Client: The target is a PqqD family protein from Paenibacillus: MMYKLNARDFGWNKIDEDFVVFTMTDEKYHVFNETAKDLFEFIHVHEGCSIDDINNYFKQNYEIENQEQLSQDIKILLEQMQQIGMLYEIS

The starting minibinder is: SSKEFMEILERFNKEIEKVKNAEDVEELLEEIEDYVDNNDFSDEELELLSQLVIDLIVKVLKLIRKAKGKEKEKLEKKPRRLIRAYFKLMRRIN

Predicted complex (target, then binder):
Amino acid sequence: MMYKLNARDFGWNKIDEDFVVFTMTDEKYHVFNETAKDLFEFIHVHEGCSIDDINNYFKQNYEIENQEQLSQDIKILLEQMQQIGMLYEIS
Amino acid sequence: SSKEFMEILERFNKEIEKVKNAEDVEELLEEIEDYVDNNDFSDEELELLSQLVIDLIVKVLKLIRKAKGKEKEKLEKKPRRLIRAYFKLMRRIN
């Protein structure tokens, strides 16, 4: 499972301390929290990545007591990003 | 010409700094849209114009955070139109 960004379908900027994404699909803006911002940046830098790559990145960079919860949170974030048209998956 | 485009772009950048309310946003966006709709541009010029629209979106979102009451309500209607304008520009880029 690979996730890739729809690079032409969204824009982003930092506004004060917030990370803000605006998307073509719904013509709206979305405020990302730190975790969503980190996820976006990881996918962006790697120009696509697998769910395993993402999970390993978050394991290394976050103190986690519950790996199942972390994986569920990441999955929810990925689904939200797909829903607003920011990314798509390739199997 | 390149020089004329850069002078117009600089004027728009200065006007963004002066935007204070929803009417200012509307007036400036109409000026930008008129310029965009009535001219041909290179891809590089379209990229610069798209960045200009991003800068206006950022300005408006900052104004929304400070605004109250009816002015906040008026401002909150502007991001969708601005985002639409941004993607209209991006669709012209090859």
């Amino acid at each position: 499972m690979m996730y890739k960004l729809n690079a032409r379908d969204f824009g982003w900027n930092k506004i004060d301390e917030d990370f803000v994404v605006f998307t073509m699909t719904d013509e709206k803006y979305h405020v990302f929290n730190e975790t969503a911002k980190d996820l976006f940046e990881f996918i962006h830098v790697h120009e696509g990545c697998s769910i395993d790559d993402i999970n390993n990145y978050f394991k290394q960079n976050y103190e986690i007591e519950n790996q199942e919860q972390l994986s569920q949170d990441i999955k929810i974030l990925l689904e939200q990003m797909q829903q607003i048209g920011m990314l798509y998956e390739i199997s | 010409s390149s020089k004329e485009f850069m002078e117009i772009l600089e004027r728009f950048n200065k006007e963004i700094e002066k935007v204070k309310n929803a009417e200012d946003v509307e007036e400036l966006l109409e000026e930008i849209e008129d310029y965009v709709d009535n001219n041909d541009f290179s891809d590089e010029e379209l990229e610069l114009l798209s960045q200009l629209v991003i800068d206006l979106i950022v300005k408006v979102l900052k104004l929304i955070r400070k605004a109250k009451g009816k002015e906040k309500e008026k401002l909150e209607k502007k991001p969708r139109r601005l985002i639409r304008a941004y993607f209209k520009l991006m669709r012209r880029i090859n």

Consultant: Every structure and outcome here is a model's prediction, not a measurement.

Client: The first round changes the binder by R80→K/M90→I. What happens?

Consultant: It is a predicted gain, and becomes the parent. In helix 4, K80 keeps the salt bridge to target E27. I90 retains the backbone hydrogen bond to target R8 and also rests against that residue. The added packing may help, but neither change is isolated.

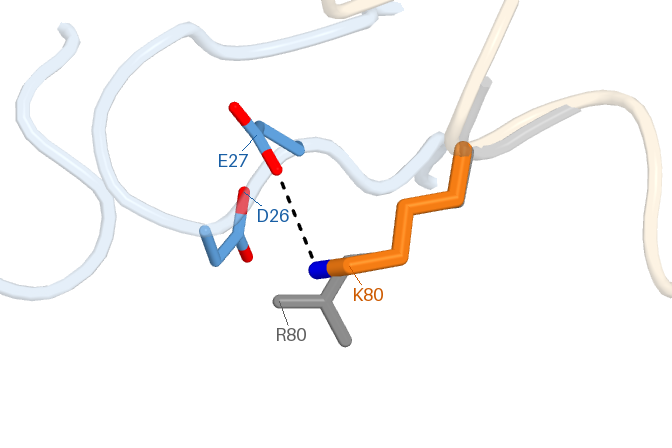
R80→K near target D26 and E27, with the old side chain gray, the new one orange and target residues blue. Only one of the repeated predictions is pictured each time, with dashes for its possible hydrogen bonds; the text counts only contacts that most of the models share.

Client: What about I54→F, in helix 3?

Consultant: Predicted binding is improved, so F54 carries forward. Isoleucine meets only target F22, whereas the ring also reaches G11 and N13. Binder I57 now touches F22 too. Broader coverage plausibly offsets the loss of binder R65's hydrogen bond to the target's I15 backbone.

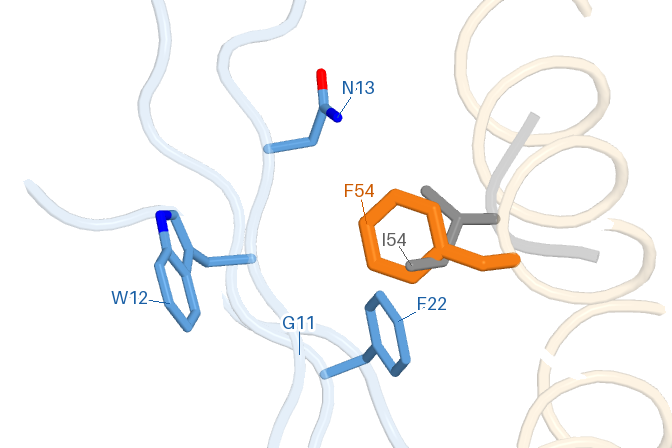
I54→F beside target G11, W12, N13 and F22.

Client: And F54→G/I64→V?

Consultant: That underperforms in silico. Glycine gives up the ring's contacts, and V64 loses a marginal touch on target Y29. R65 regains its hydrogen bond and binder I83 reaches Y29, but these apparently cannot compensate for uncovering the patch around F22.

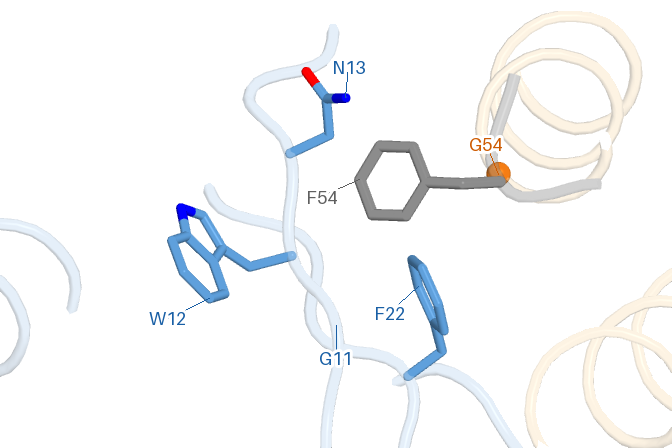
F54→G beside target G11, W12, N13 and F22.

Client: How does P79→Y/I83→E fare?

Consultant: It is a large predicted loss, with no reliable placement of the binder. In the parent's helix 4, P79 lies against target Y29, and I83 against F22, E27 and K28. A carboxylate between an aromatic ring and acidic E27 could be costly, as could tyrosine's bulk.

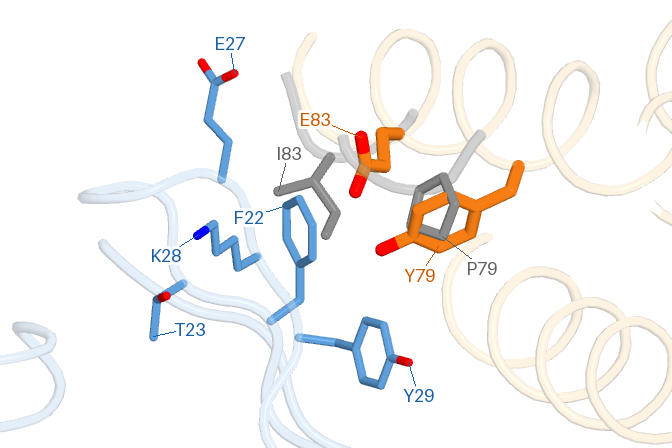
I83→E/P79→Y with target F22, T23, E27, K28 and Y29.

Client: Next is L61→M/K80→Y.

Consultant: This is predicted to destabilize the complex greatly. In helix 3, M61 keeps leucine's contacts with target I15 and Y29 and adds V20. Y80 leans on target K28 but forfeits the E27 salt bridge. The missing charge is a plausible cause, though methionine may contribute.

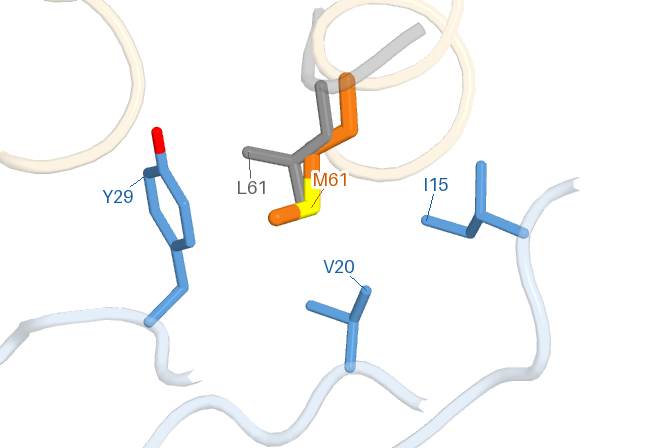
L61→M among target I15, V20 and Y29.

Client: What does P79→V/F87→W do?

Consultant: Predicted binding is sharply reduced. V79 still meets Y29. In helix 4, F87 sits among target D9, F10, F22, T23 and M24; tryptophan gains R8 but loses F22. Binder E76 gains a hydrogen bond to Y29, while K80's salt bridge and the backbone bonds from binder I90 and I93 to R8 disappear. The bigger ring may shift the helix.

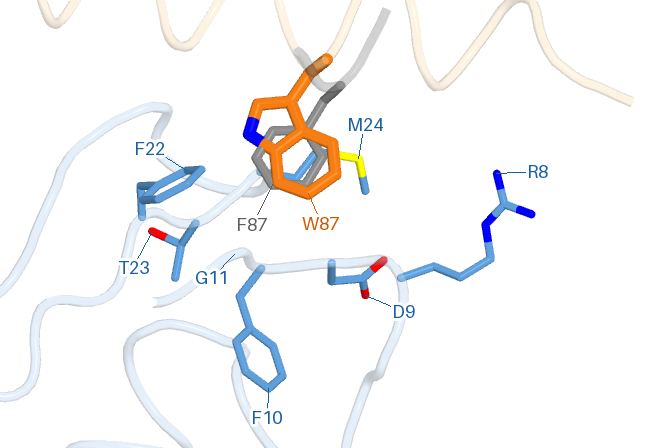
F87→W with target R8 to G11 and F22 to M24.

Client: And I57→A/F87→R?

Consultant: The pair is predicted to be strongly deleterious, leaving the binding arrangement uncertain. Both parent residues touch target F22. Alanine likely falls short of it, while arginine brings a charge to a site that held a nonpolar ring.

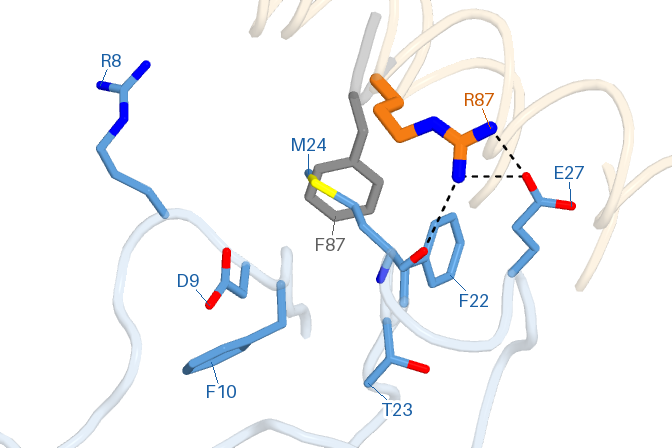
F87→R with target R8, D9, F10, F22, T23, M24 and E27.

Client: What about K88→A alone?

Consultant: It is predicted to be neutral, and the parent stays. Although next to F87, neither lysine nor alanine makes a lasting contact with the target.

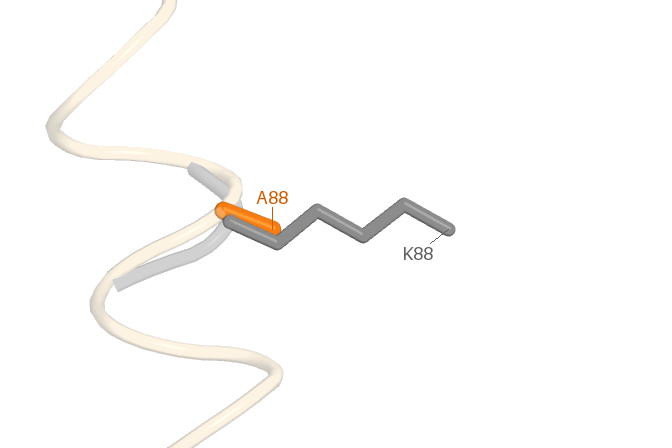
K88→A, with no target residue near enough to draw.

Client: Now F54→V/R65→L/R84→N/F87→V?

Consultant: That underperforms badly in silico, and no dependable complex emerges. Two aromatic contacts shrink, and the charges needed for salt bridges vanish: R65's with target D16 and D18, and R84's with target E27. Their individual costs cannot be separated.

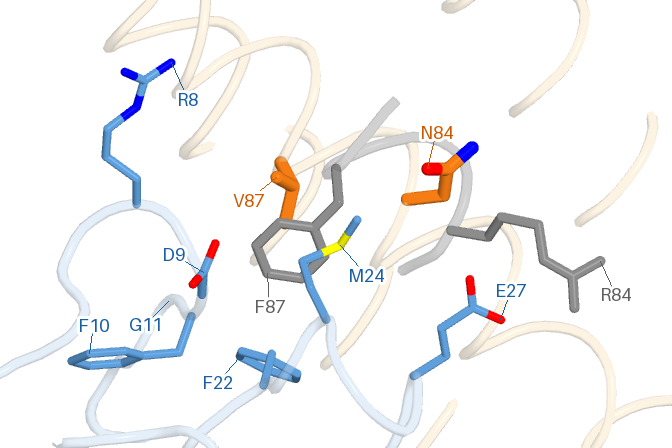
F87→V/R84→N with target R8 to G11, F22, M24 and E27.

Client: How about I90→V?

Consultant: Predicted binding is essentially unchanged, so I90 stays. Valine preserves both the packing and the backbone hydrogen bond with target R8, suggesting that isoleucine's extra carbon matters little.

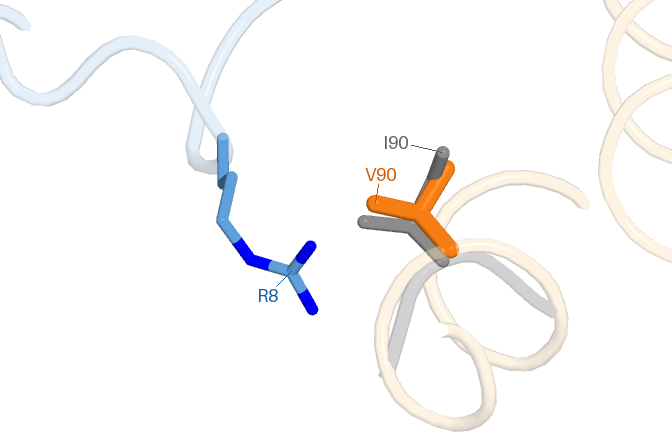
I90→V beside target R8.

Client: What comes of I32→V/F54→I/L61→I/L82→V?

Consultant: This outperforms the parent in silico and replaces it. I54 again touches only F22, and I61 keeps I15 and Y29. R65 recovers its hydrogen bond to the I15 backbone but loses packing against I15 and D18. Positions 32, in helix 2, and 82, in helix 4, stay off the interface. The contacts don't clearly explain the gain, but in this combination the ring at 54 is dispensable.

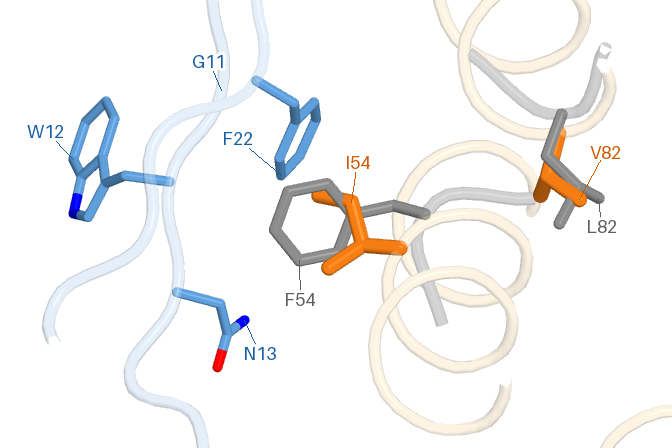
F54→I/L82→V, with target G11, W12, N13 and F22.

Client: And F87→T by itself?

Consultant: A large predicted loss follows. Of phenylalanine's partners, threonine keeps only target M24, which binder Y86 and I90 now also touch. This isolates position 87: a small polar side chain apparently cannot fill the space between target F10 and F22.

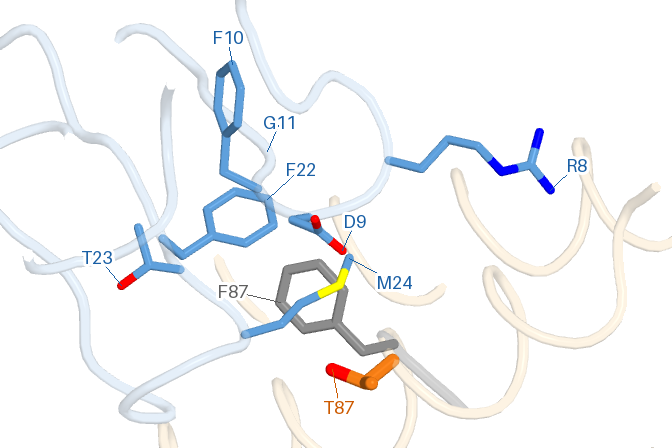
F87→T with target R8 to G11 and F22 to M24.

Client: What about R91→K?

Consultant: The swap is predicted to be neutral and is not kept. Arginine only grazes target R8 from helix 4, and lysine grazes R8 and M24, so the position seems peripheral.

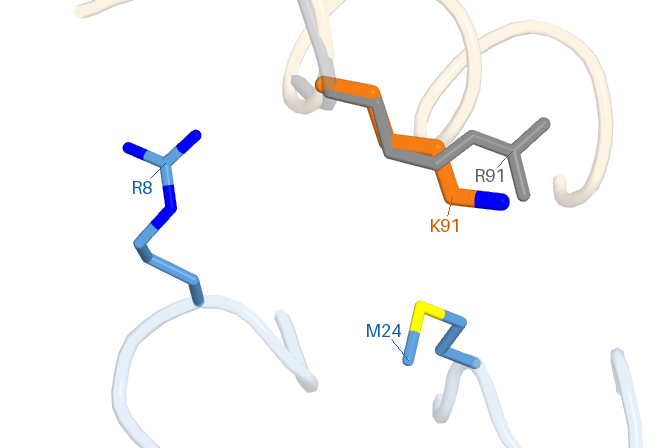
R91→K near target R8 and M24.

Client: Then I54→T/I57→L/I61→V/R84→E?

Consultant: Predicted binding is greatly reduced. T54 keeps F22 and adds hydrogen bonds to target N13, while L57 and V61 retain their partners. Binder K62 gains a salt bridge to D16, and R65 loses its backbone contact with I15. E84 replaces a salt bridge with a like charge beside E27, making repulsion the likeliest explanation, though it is not isolated.

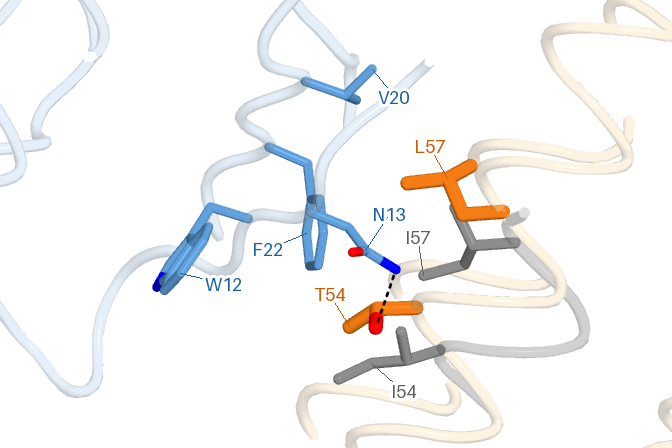
I54→T/I57→L with target W12, N13, V20 and F22.

Client: How does V58→L/I61→R do?

Consultant: It is predicted to destabilize the complex severely, with no trustworthy docking. In the parent, V58 nestles against target N13 and I15, and I61 against I15 and Y29. Arginine probably suits this greasy strand surface poorly, and leucine may crowd it.

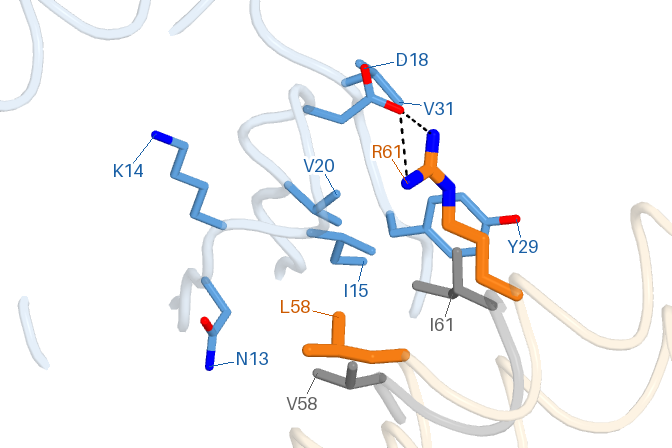
I61→R/V58→L with target N13, K14, I15, D18, V20, Y29 and V31.

Client: And V58→A/R65→A?

Consultant: The result is a large predicted loss. A58 keeps I15 but loses N13. A65 abandons the salt bridges to D16 and D18 and the hydrogen bond to I15, probably releasing this end of helix 3. Binder Y86 newly touches target G11, without rescuing the design.

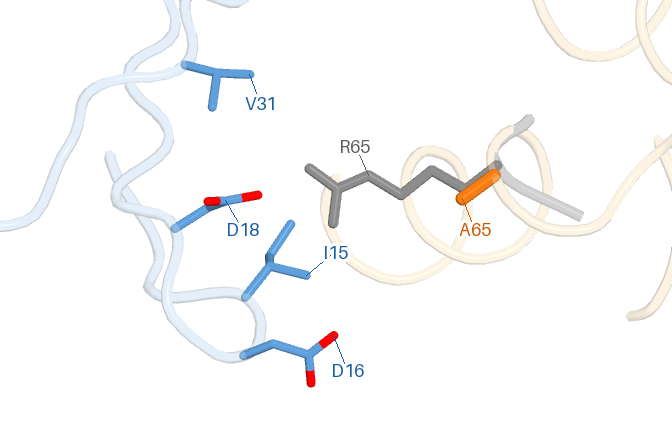
R65→A near target I15, D16, D18 and V31.

Client: What about V58→A/R84→Q?

Consultant: This is predicted to be deleterious, though less so than the previous round. A58 again loses N13, and Q84 trades the E27 salt bridge for a hydrogen bond. Since both rounds share A58, removing R65 appears costlier than neutralizing R84.

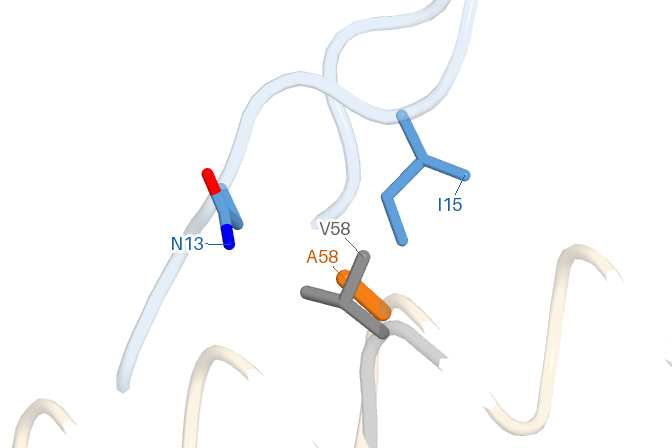
V58→A beside target N13 and I15.

Client: Which design comes out best?

Consultant: The parent carrying I32→V/L61→I/R80→K/L82→V/M90→I, with position 54 back at isoleucine. It far outperforms the start in silico, and its interface is confidently predicted. Its sequence is: SSKEFMEILERFNKEIEKVKNAEDVEELLEEVEDYVDNNDFSDEELELLSQLVIDLIVKVIKLIRKAKGKEKEKLEKKPKRVIRAYFKLIRRIN

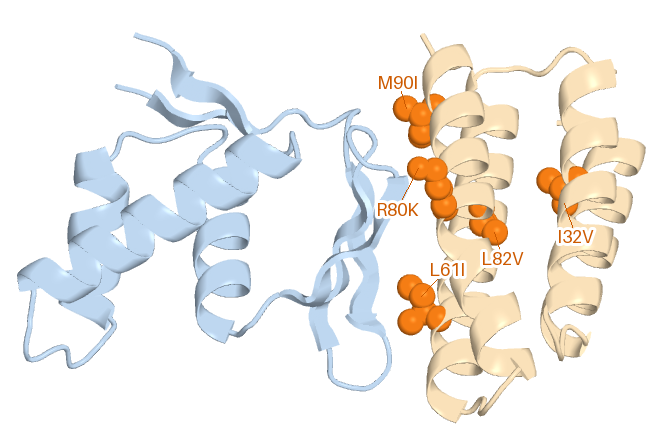
The final complex, with the target pale blue, the binder pale orange and side chains differing from the start as orange spheres.

Client: So what does this target want from a binder?

Consultant: The predictions favor nonpolar side chains from helices 3 and 4 covering the target's strands. Binder F87, against target F10 and F22, has the clearest support: threonine alone is a large predicted loss, and every combination replacing it also fares poorly. Target F22 is further covered by binder I54, I57, I83 and Y86, with phenylalanine also suitable at 54. Binder V58 and I61 cover target I15, and P79 meets Y29.

Around this core, the predictions favor positive charges facing the target's acids: R65 for D16 and D18, and K80 and R84 for E27. Isoleucine or valine at 90 suits target R8, while 88 and 91 tolerate the changes tried.

Judging mostly from combined changes, avoid charges at 61, 83 or 87, acids near target E27, stripping the side chains at 54 or 58, and giving up the salt bridges.